Client: How does a small binder grip a surface where lysines and arginines mingle with hydrophobic side chains and loop backbone? That is the problem posed by this HEAT repeat-containing protein from Alkaliphilus peptidifermentans DSM 18978.

The target is: MKSSIDDLKKRGYIENIDMKDYQNLSHEELYILIKSQKAYERTIAARLLGENVLDEVSDILIEVLSKEKNLYTKIEICNVLEKCSTNEAKKMIVLLGKIGDNQHHTLPQSISKKVSYPLPRDIIARTLAKMNIKVLPLMIASRDIHAIREIIDSIGFMCFYNNVSNEKFIVGKLVECFEIHKDDEIIRWKIVMAFSSFQDKDIVCRLEDVKLNDKEALIREEAKRSLSLIKRCI

The starting 73-residue minibinder is: MSLTPYERSERIREAADEALEEIKAEDPSLAGLDPDNPADQQRLLDEILDVAEEKAKDHGITKDEFLEALFGY

Consultant: It has to cover nonpolar surface while finding partners for the polar groups it buries. All the structures and binding effects we discuss are computed, and none is measured.

Client: The first mutant changes asparagine 37 to glutamine, in a loop, and phenylalanine 71 to alanine, in helix 3. Asn37 rests against target Tyr161, while Phe71 grazes target Leu119 and Arg126.

Consultant: The pair is expected to enhance affinity and becomes the baseline. Gln37 hydrogen-bonds to target Tyr161, and the Ala71 backbone to target Arg126. Binder Tyr6 gains contacts with target His105 and Thr106, though binder Asp36 loses target Ser116. Removing the ring may let helix 3 settle, but neither mutation is tested alone.

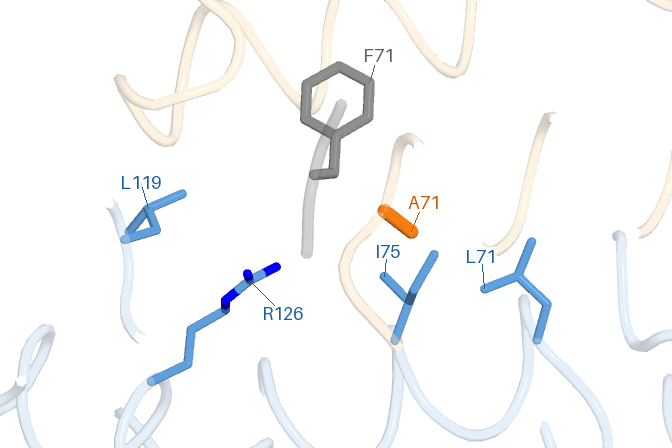
Phenylalanine 71 to alanine near target Leu119 and Arg126, with the old side chain gray, the new one orange and target residues blue. Only one of the repeated predictions is pictured each time, with dashes for its possible hydrogen bonds; the text follows the consensus of the predictions, so the two can differ.

Client: What about tyrosine 6 to phenylalanine, in helix 1, with glutamine 37 to asparagine? Tyr6 lies along target His104, His105 and Thr106, hydrogen-bonding to that loop's backbone, and Gln37 bonds to target Tyr161.

Consultant: That is expected to reduce affinity sharply. No reliable binding arrangement emerges, so the loss cannot be assigned to either the missing hydroxyl or the shorter amide.

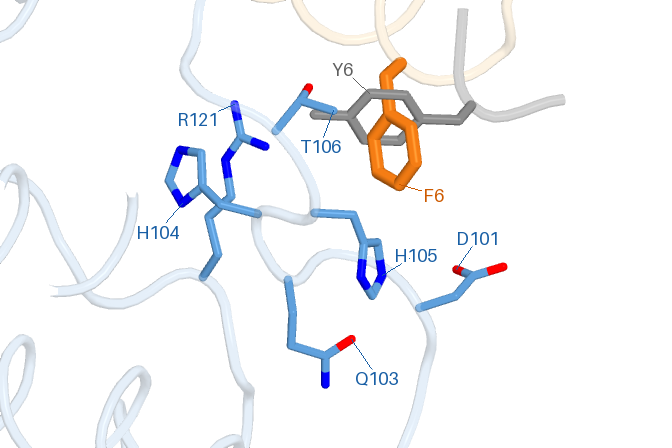
Tyrosine 6 to phenylalanine beside target His104, His105 and Thr106.

Client: Suppose those two mutations come with leucine 49 to tyrosine. In helix 2, Leu49 touches target Leu8 and Tyr13.

Consultant: Again, a large reduction in affinity is expected against the baseline. The binder's position is uncertain, and the added tyrosine does not rescue this pair.

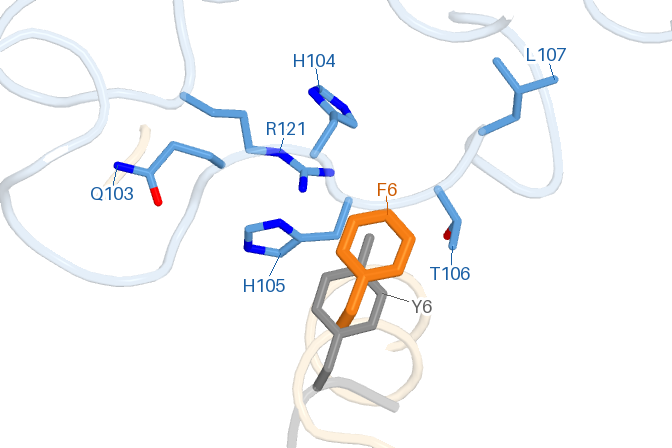
Tyrosine 6 to phenylalanine with the target's Gln103 to Leu107 stretch and Arg121.

Client: Take arginine 13 to serine, glutamate 53 to tyrosine and lysine 63 to tyrosine, one in each helix. Arg13 hydrogen-bonds to target Asn102 and lies against target Arg121, Glu53 brushes target Met1, and Lys63 sits near target Arg11.

Consultant: These are expected to reduce affinity greatly, leaving no well-defined complex. Removing like-charge neighbors sounds helpful, but Arg13's contacts may outweigh its repulsion.

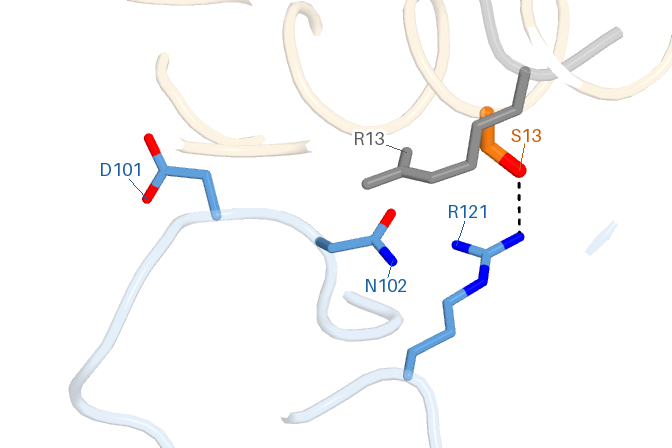
Arginine 13 to serine near target Asp101, Asn102 and Arg121.

Client: And glutamate 10 to tyrosine, proline 35 to glutamine and glutamate 53 to serine? Glu10, in helix 1, forms a salt bridge with target Arg121. Loop residue Pro35 skims target Lys114 and Leu119, as Glu53 does target Met1.

Consultant: Expected affinity is much reduced. Tyr10 meets target Gln109, Gln35 stays marginal, Ser53 has no lasting partner, and binder Tyr6 loses part of its hold. Giving up the salt bridge plausibly contributes.

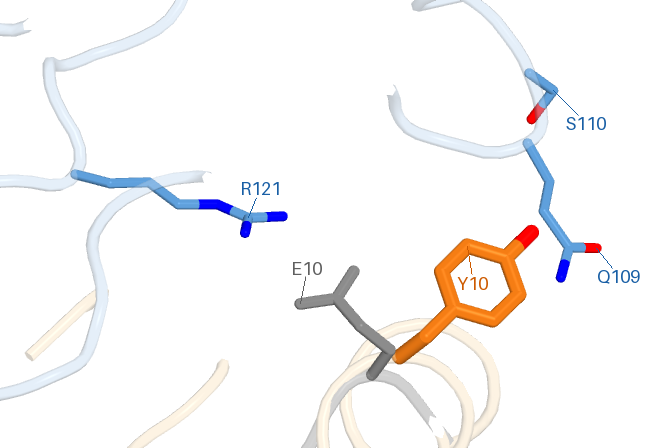
Glutamate 10 to tyrosine with target Gln109, Ser110 and Arg121.

Client: Around the end of helix 3, consider leucine 67 to histidine, glutamate 68 to glutamine and glycine 72 to tyrosine. Leu67 grazes target Leu71 and Tyr72, Glu68 rests on that leucine, and the Gly72 backbone bonds to target Asn102.

Consultant: Together they are expected to reduce affinity substantially. His67 hydrogen-bonds to target Arg11, Gln68 contacts target Lys69 and Lys74, and the new tyrosine leans on target Asn102. Binder Tyr6 and Leu49 lose some contacts while others appear, an exchange that does not readily explain so large a drop.

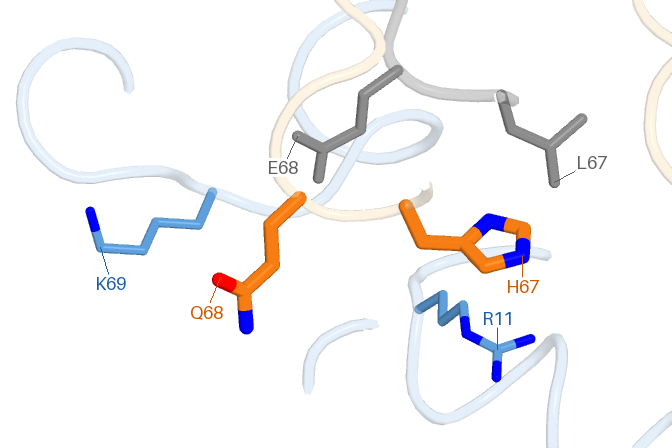
Leucine 67 to histidine and glutamate 68 to glutamine near target Arg11 and Lys69, with the old binder overlaid on the new pose.

Client: How about arginine 13 to serine, aspartate 50 to phenylalanine and glycine 72 to phenylalanine? Arg13 and Gly72 both bond to target Asn102, and Asp50, in helix 2, just reaches target Met1.

Consultant: Affinity is expected to be far lower, and the binder cannot be placed reliably. Glycine allows backbone shapes that other residues resist, which might matter at position 72.

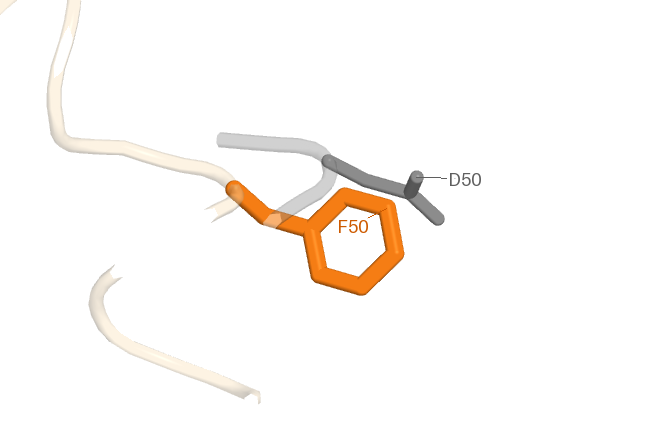
Aspartate 50 to phenylalanine, overlaid on the baseline pose, with no target residue near enough to draw.

Client: What of glutamate 53 to tyrosine, lysine 63 to tyrosine and tyrosine 73 to phenylalanine? The first two sit by target Met1 and Arg11, respectively. Terminal Tyr73 nestles against target Leu71, Lys74, Ile75 and Ile123.

Consultant: This mutant is expected to reduce affinity markedly. With no trustworthy complex, the cause stays open, though it shares both new tyrosines with an earlier losing mutant.

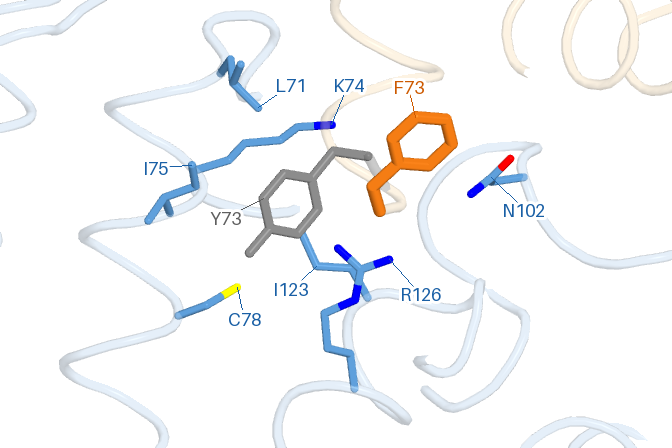
Tyrosine 73 to phenylalanine among target Leu71, Lys74, Ile75 and Ile123.

Client: Next are glutamate 10 to isoleucine, arginine 13 to glutamate and glycine 72 to threonine. Between them, the old residues hold target Arg121 and Asn102.

Consultant: A steep reduction in affinity is expected, with no settled binding mode. An acid at position 13 might seem suited to target Arg121, but it apparently cannot offset what is lost here.

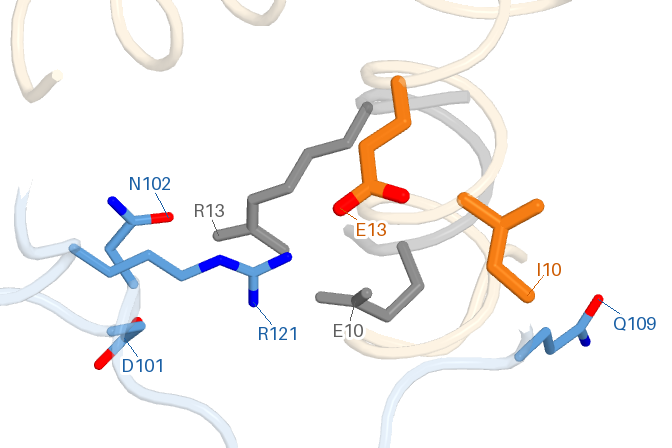
Arginine 13 to glutamate and glutamate 10 to isoleucine, overlaid on the baseline pose near target Asn102 and Arg121.

Client: Consider aspartate 34 to tyrosine, leucine 49 to tyrosine and aspartate 64 to serine. Loop residue Asp34 pairs with target Lys114 and bonds to target Ser116, Leu49 touches target Leu8 and Tyr13, and Asp64, in helix 3, pairs with target Arg11.

Consultant: They are expected to reduce affinity heavily, and the placement is unresolved. Losing both acids at once may be too costly on this basic surface.

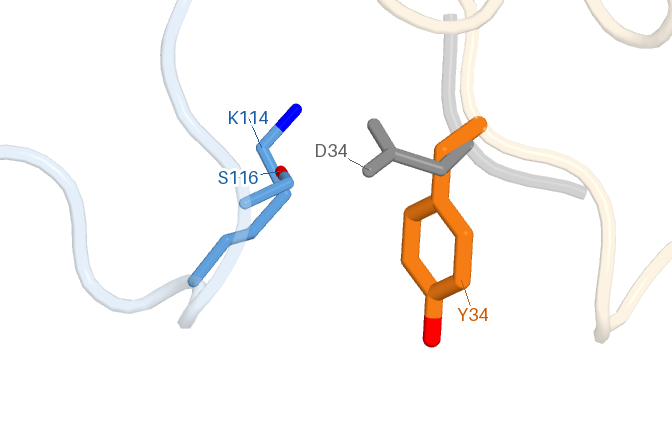
Aspartate 34 to tyrosine, overlaid on the baseline pose beside target Lys114 and Ser116.

Client: What if tyrosine 6 to phenylalanine accompanies glutamate 68 to glutamine? Tyr6 holds the target's His105 loop, and Glu68 rests on target Leu71.

Consultant: Conservative as they look, these are expected to reduce affinity severely. There is no dependable structure to show why.

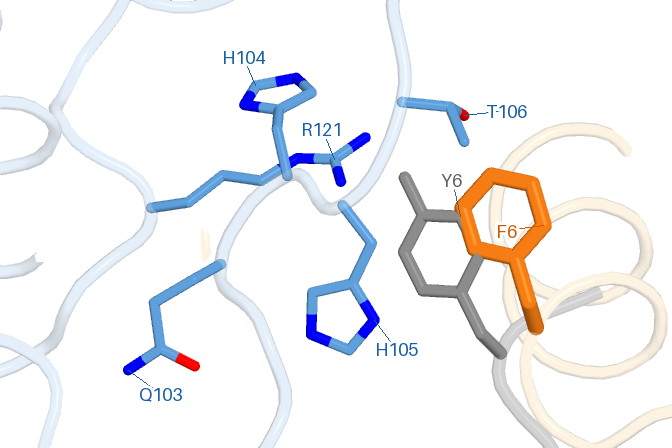
Tyrosine 6 to phenylalanine, overlaid on the baseline pose near target His104, His105 and Thr106.

Client: And proline 38 to valine, leucine 49 to tyrosine and glutamate 68 to glutamine? Pro38, in helix 2, contacts target Leu119, Lys130 and Phe157. Leu49 touches target Leu8 and Tyr13, and Glu68 target Leu71.

Consultant: This combination is expected to enhance affinity, and all three mutations join the baseline. Tyr49 keeps contact with target Leu8 and hydrogen-bonds to target Asp7 and Arg11. Gln68 adds bonds to target Lys74 and the target's Lys69 backbone, while Val38 only brushes target Lys130. The new bonds probably help, but Tyr49 and Gln68 each appear in losing mutants too, so context seems to matter.

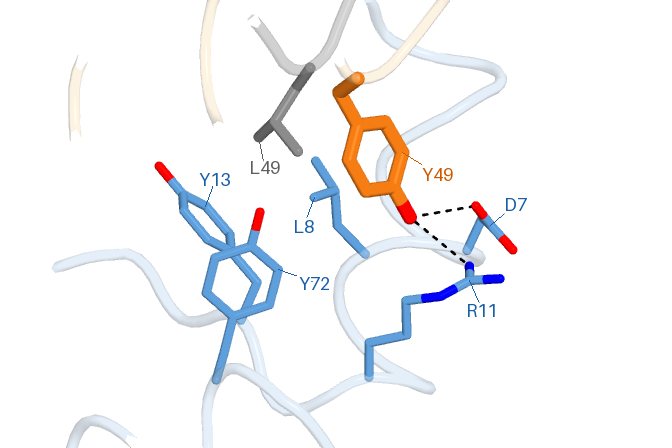
Leucine 49 to tyrosine among target Asp7, Leu8, Arg11, Tyr13 and Tyr72.

Client: Now take tyrosine 6 to phenylalanine, aspartate 34 to tyrosine and alanine 71 to methionine. Tyr6 still bonds to the target's His105 loop, Asp34 to target Lys114 and Ser116, and the Ala71 backbone to target Arg126.

Consultant: Enhanced affinity is expected, making this the baseline. Phe6 rests on target His105, Tyr34 lies against target Lys113 and Lys114, and Met71 keeps the backbone bond. The backbones of binder Gly32 and Asp36 gain bonds to target Lys114 and Leu119, and binder Ser9 bonds to target Asp101. Asp36 loses its salt bridge, and Gln37 its bond to target Tyr161. A ring against the lysines' hydrocarbon stems may repay the lost charge pairs, and the hydroxyl at position 6 seems dispensable in this setting.

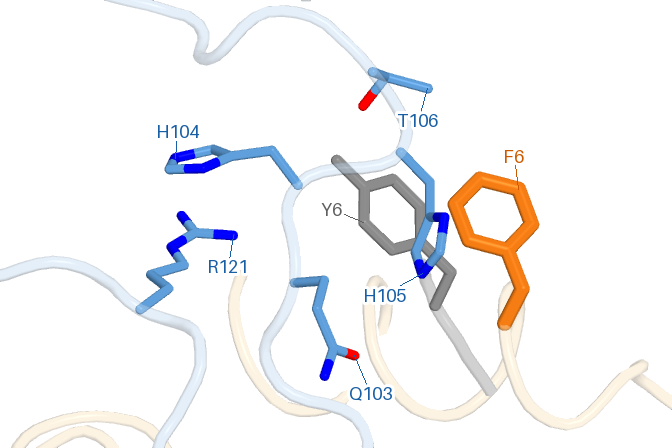
Tyrosine 6 to phenylalanine alongside target His104, His105, Thr106 and Arg121.

Client: What follows from phenylalanine 6 to leucine, proline 35 to methionine and tyrosine 49 to arginine? Phe6 touches target His105, Pro35 skims target Leu119, and Tyr49 contacts target Ser3, Asp7, Leu8, Arg11 and Tyr72.

Consultant: They are expected to reduce affinity drastically, with no clear docking. Arginine at 49 would replace a well-surrounded ring with positive charge near target Arg11, a possible cause.

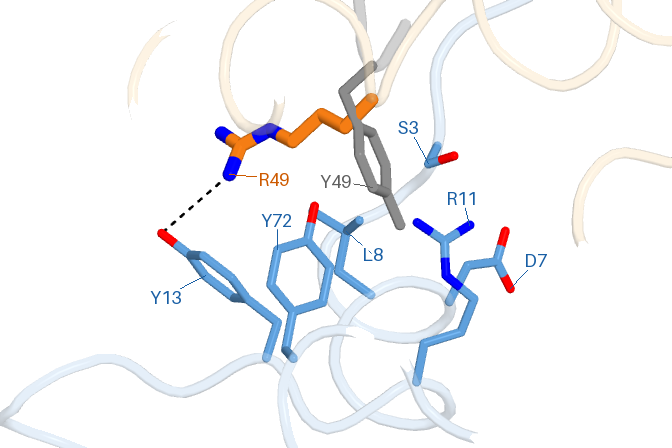
Tyrosine 49 to arginine near target Asp7, Leu8, Arg11 and Tyr72.

Client: How do serine 9 to alanine, aspartate 36 to glutamate and aspartate 50 to glutamate fare? Ser9, in helix 1, bonds to the target's Asp101 backbone. Loop residue Asp36 meets target Pro118 and Leu119, and Asp50 lies along the target's N-terminus, bonding to its Ser3.

Consultant: Expected affinity falls a long way, and the binder sits differently. Ala9 has no steady partner, Glu36 meets target Lys2, and Glu50 meets target Lys113. Charge is unchanged, so side-chain length or the serine hydroxyl probably matters.

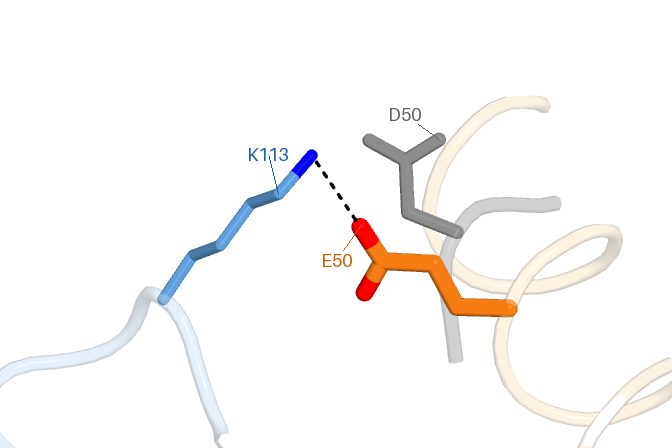
Aspartate 50 to glutamate near target Lys113, with the old binder overlaid on the new pose.

Client: Consider glutamine 37 to histidine, glutamine 41 to tryptophan and alanine 69 to tyrosine. Gln37 now touches target Lys114 and bonds to target Ser116. Gln41, in helix 2, grazes target Leu119 and Arg126, and Ala69, in helix 3, target Asn102.

Consultant: That set is expected to reduce affinity greatly. No convincing complex emerges, perhaps because lightly touching positions need not have room for rings.

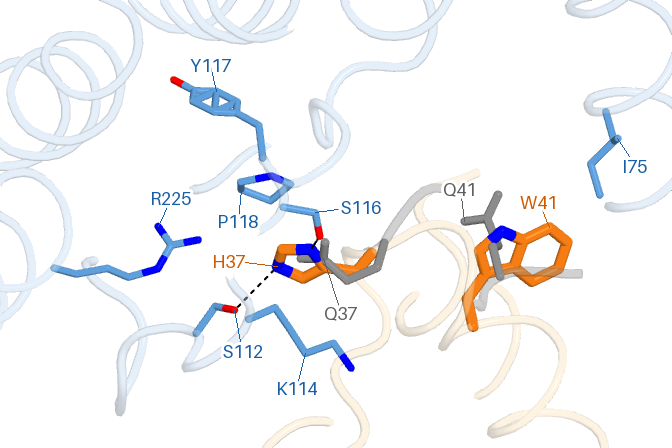
Glutamine 37 to histidine and glutamine 41 to tryptophan with target Lys114, Ser116, Tyr117 and Pro118.

Client: What about aspartate 40 to glutamine, methionine 71 to tryptophan and tyrosine 73 to tryptophan? Asp40, in helix 2, pairs with target Lys114, the Met71 backbone bonds to target Arg126, and Tyr73 covers the patch around target Ile75.

Consultant: Strongly reduced affinity is expected, and the binding geometry is uncertain. Crowding by the tryptophans or loss of the salt bridge could be responsible.

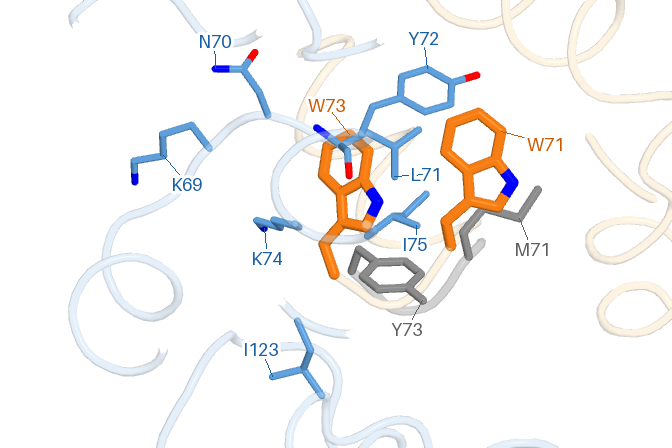
Tyrosine 73 and methionine 71 to tryptophan, overlaid on the baseline pose near target Leu71, Lys74, Ile75 and Ile123.

Client: And valine 38 to phenylalanine, glutamine 41 to arginine and aspartate 50 to valine? Val38 now rests on target Leu119, Gln41 lies near it and target Arg126, and Asp50 bonds to target Ser3.

Consultant: This is expected to reduce affinity sharply, without a credible placement. The mutant loses a polar partner for target Ser3 and becomes more positive against a basic site, and either could hurt.

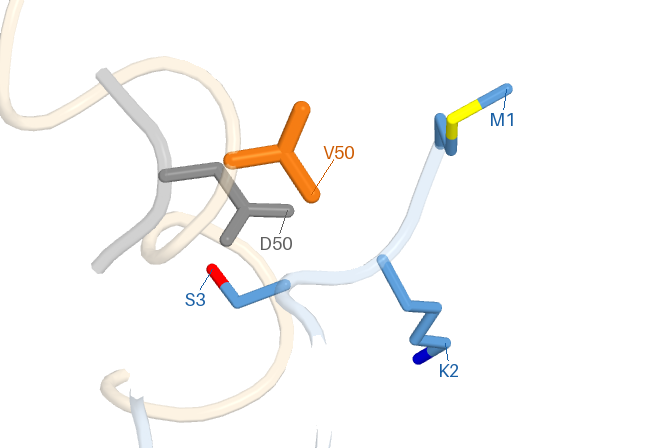
Aspartate 50 to valine beside target Met1, Lys2 and Ser3.

Client: Which design comes out best overall?

Consultant: The current baseline, which carries Phe6, Tyr34, Gln37, Val38, Tyr49, Gln68 and Met71. Together these are expected to enhance affinity greatly over the start, and the interface is predicted with confidence.

Its sequence is: MSLTPFERSERIREAADEALEEIKAEDPSLAGLYPDQVADQQRLLDEIYDVAEEKAKDHGITKDEFLQALMGY

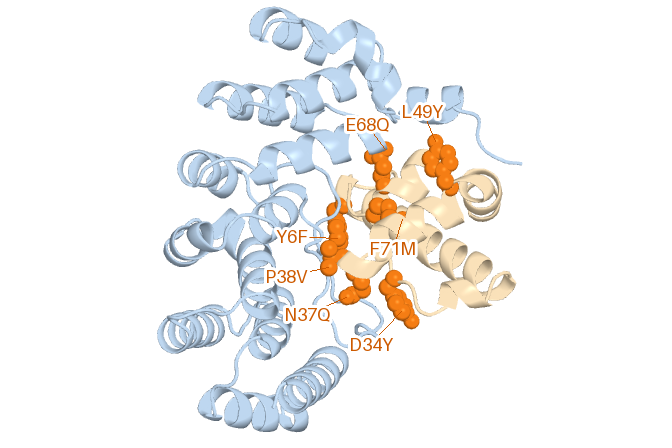
The whole final complex, with the target pale blue, the binder pale orange and side chains that differ from the start as orange spheres.

Client: So what does this target want from a binder?

Consultant: The predictions favor rings at particular places: Tyr73 on the hydrophobic patch of target Leu71, Ile75, Cys78 and Ile123, Tyr49 against target Leu8 and Arg11 while bonding to target Asp7, Phe6 on target His105, and Tyr34 along target Lys113 and Lys114. Binder Val38, Leu45 and Leu67 add aliphatic contact.

Around these, they favor short acids, with Asp40 at target Lys114, Asp64 at target Arg11 and Asp50 at target Ser3. Neutral hydrogen bonds come from binder Ser9, Gln37 and Gln68, and from the backbone at positions 71 and 72 to target Arg126.

They disfavor mutants that replace binder Glu10, Arg13 or Gly72, add arginine near the target's own, or put tryptophans at the C-terminus. Because the mutations come in groups, these are warnings about combinations: Phe6, Tyr34, Tyr49 and Gln68 all occur in mutants with poor predicted affinity as well as in the best design.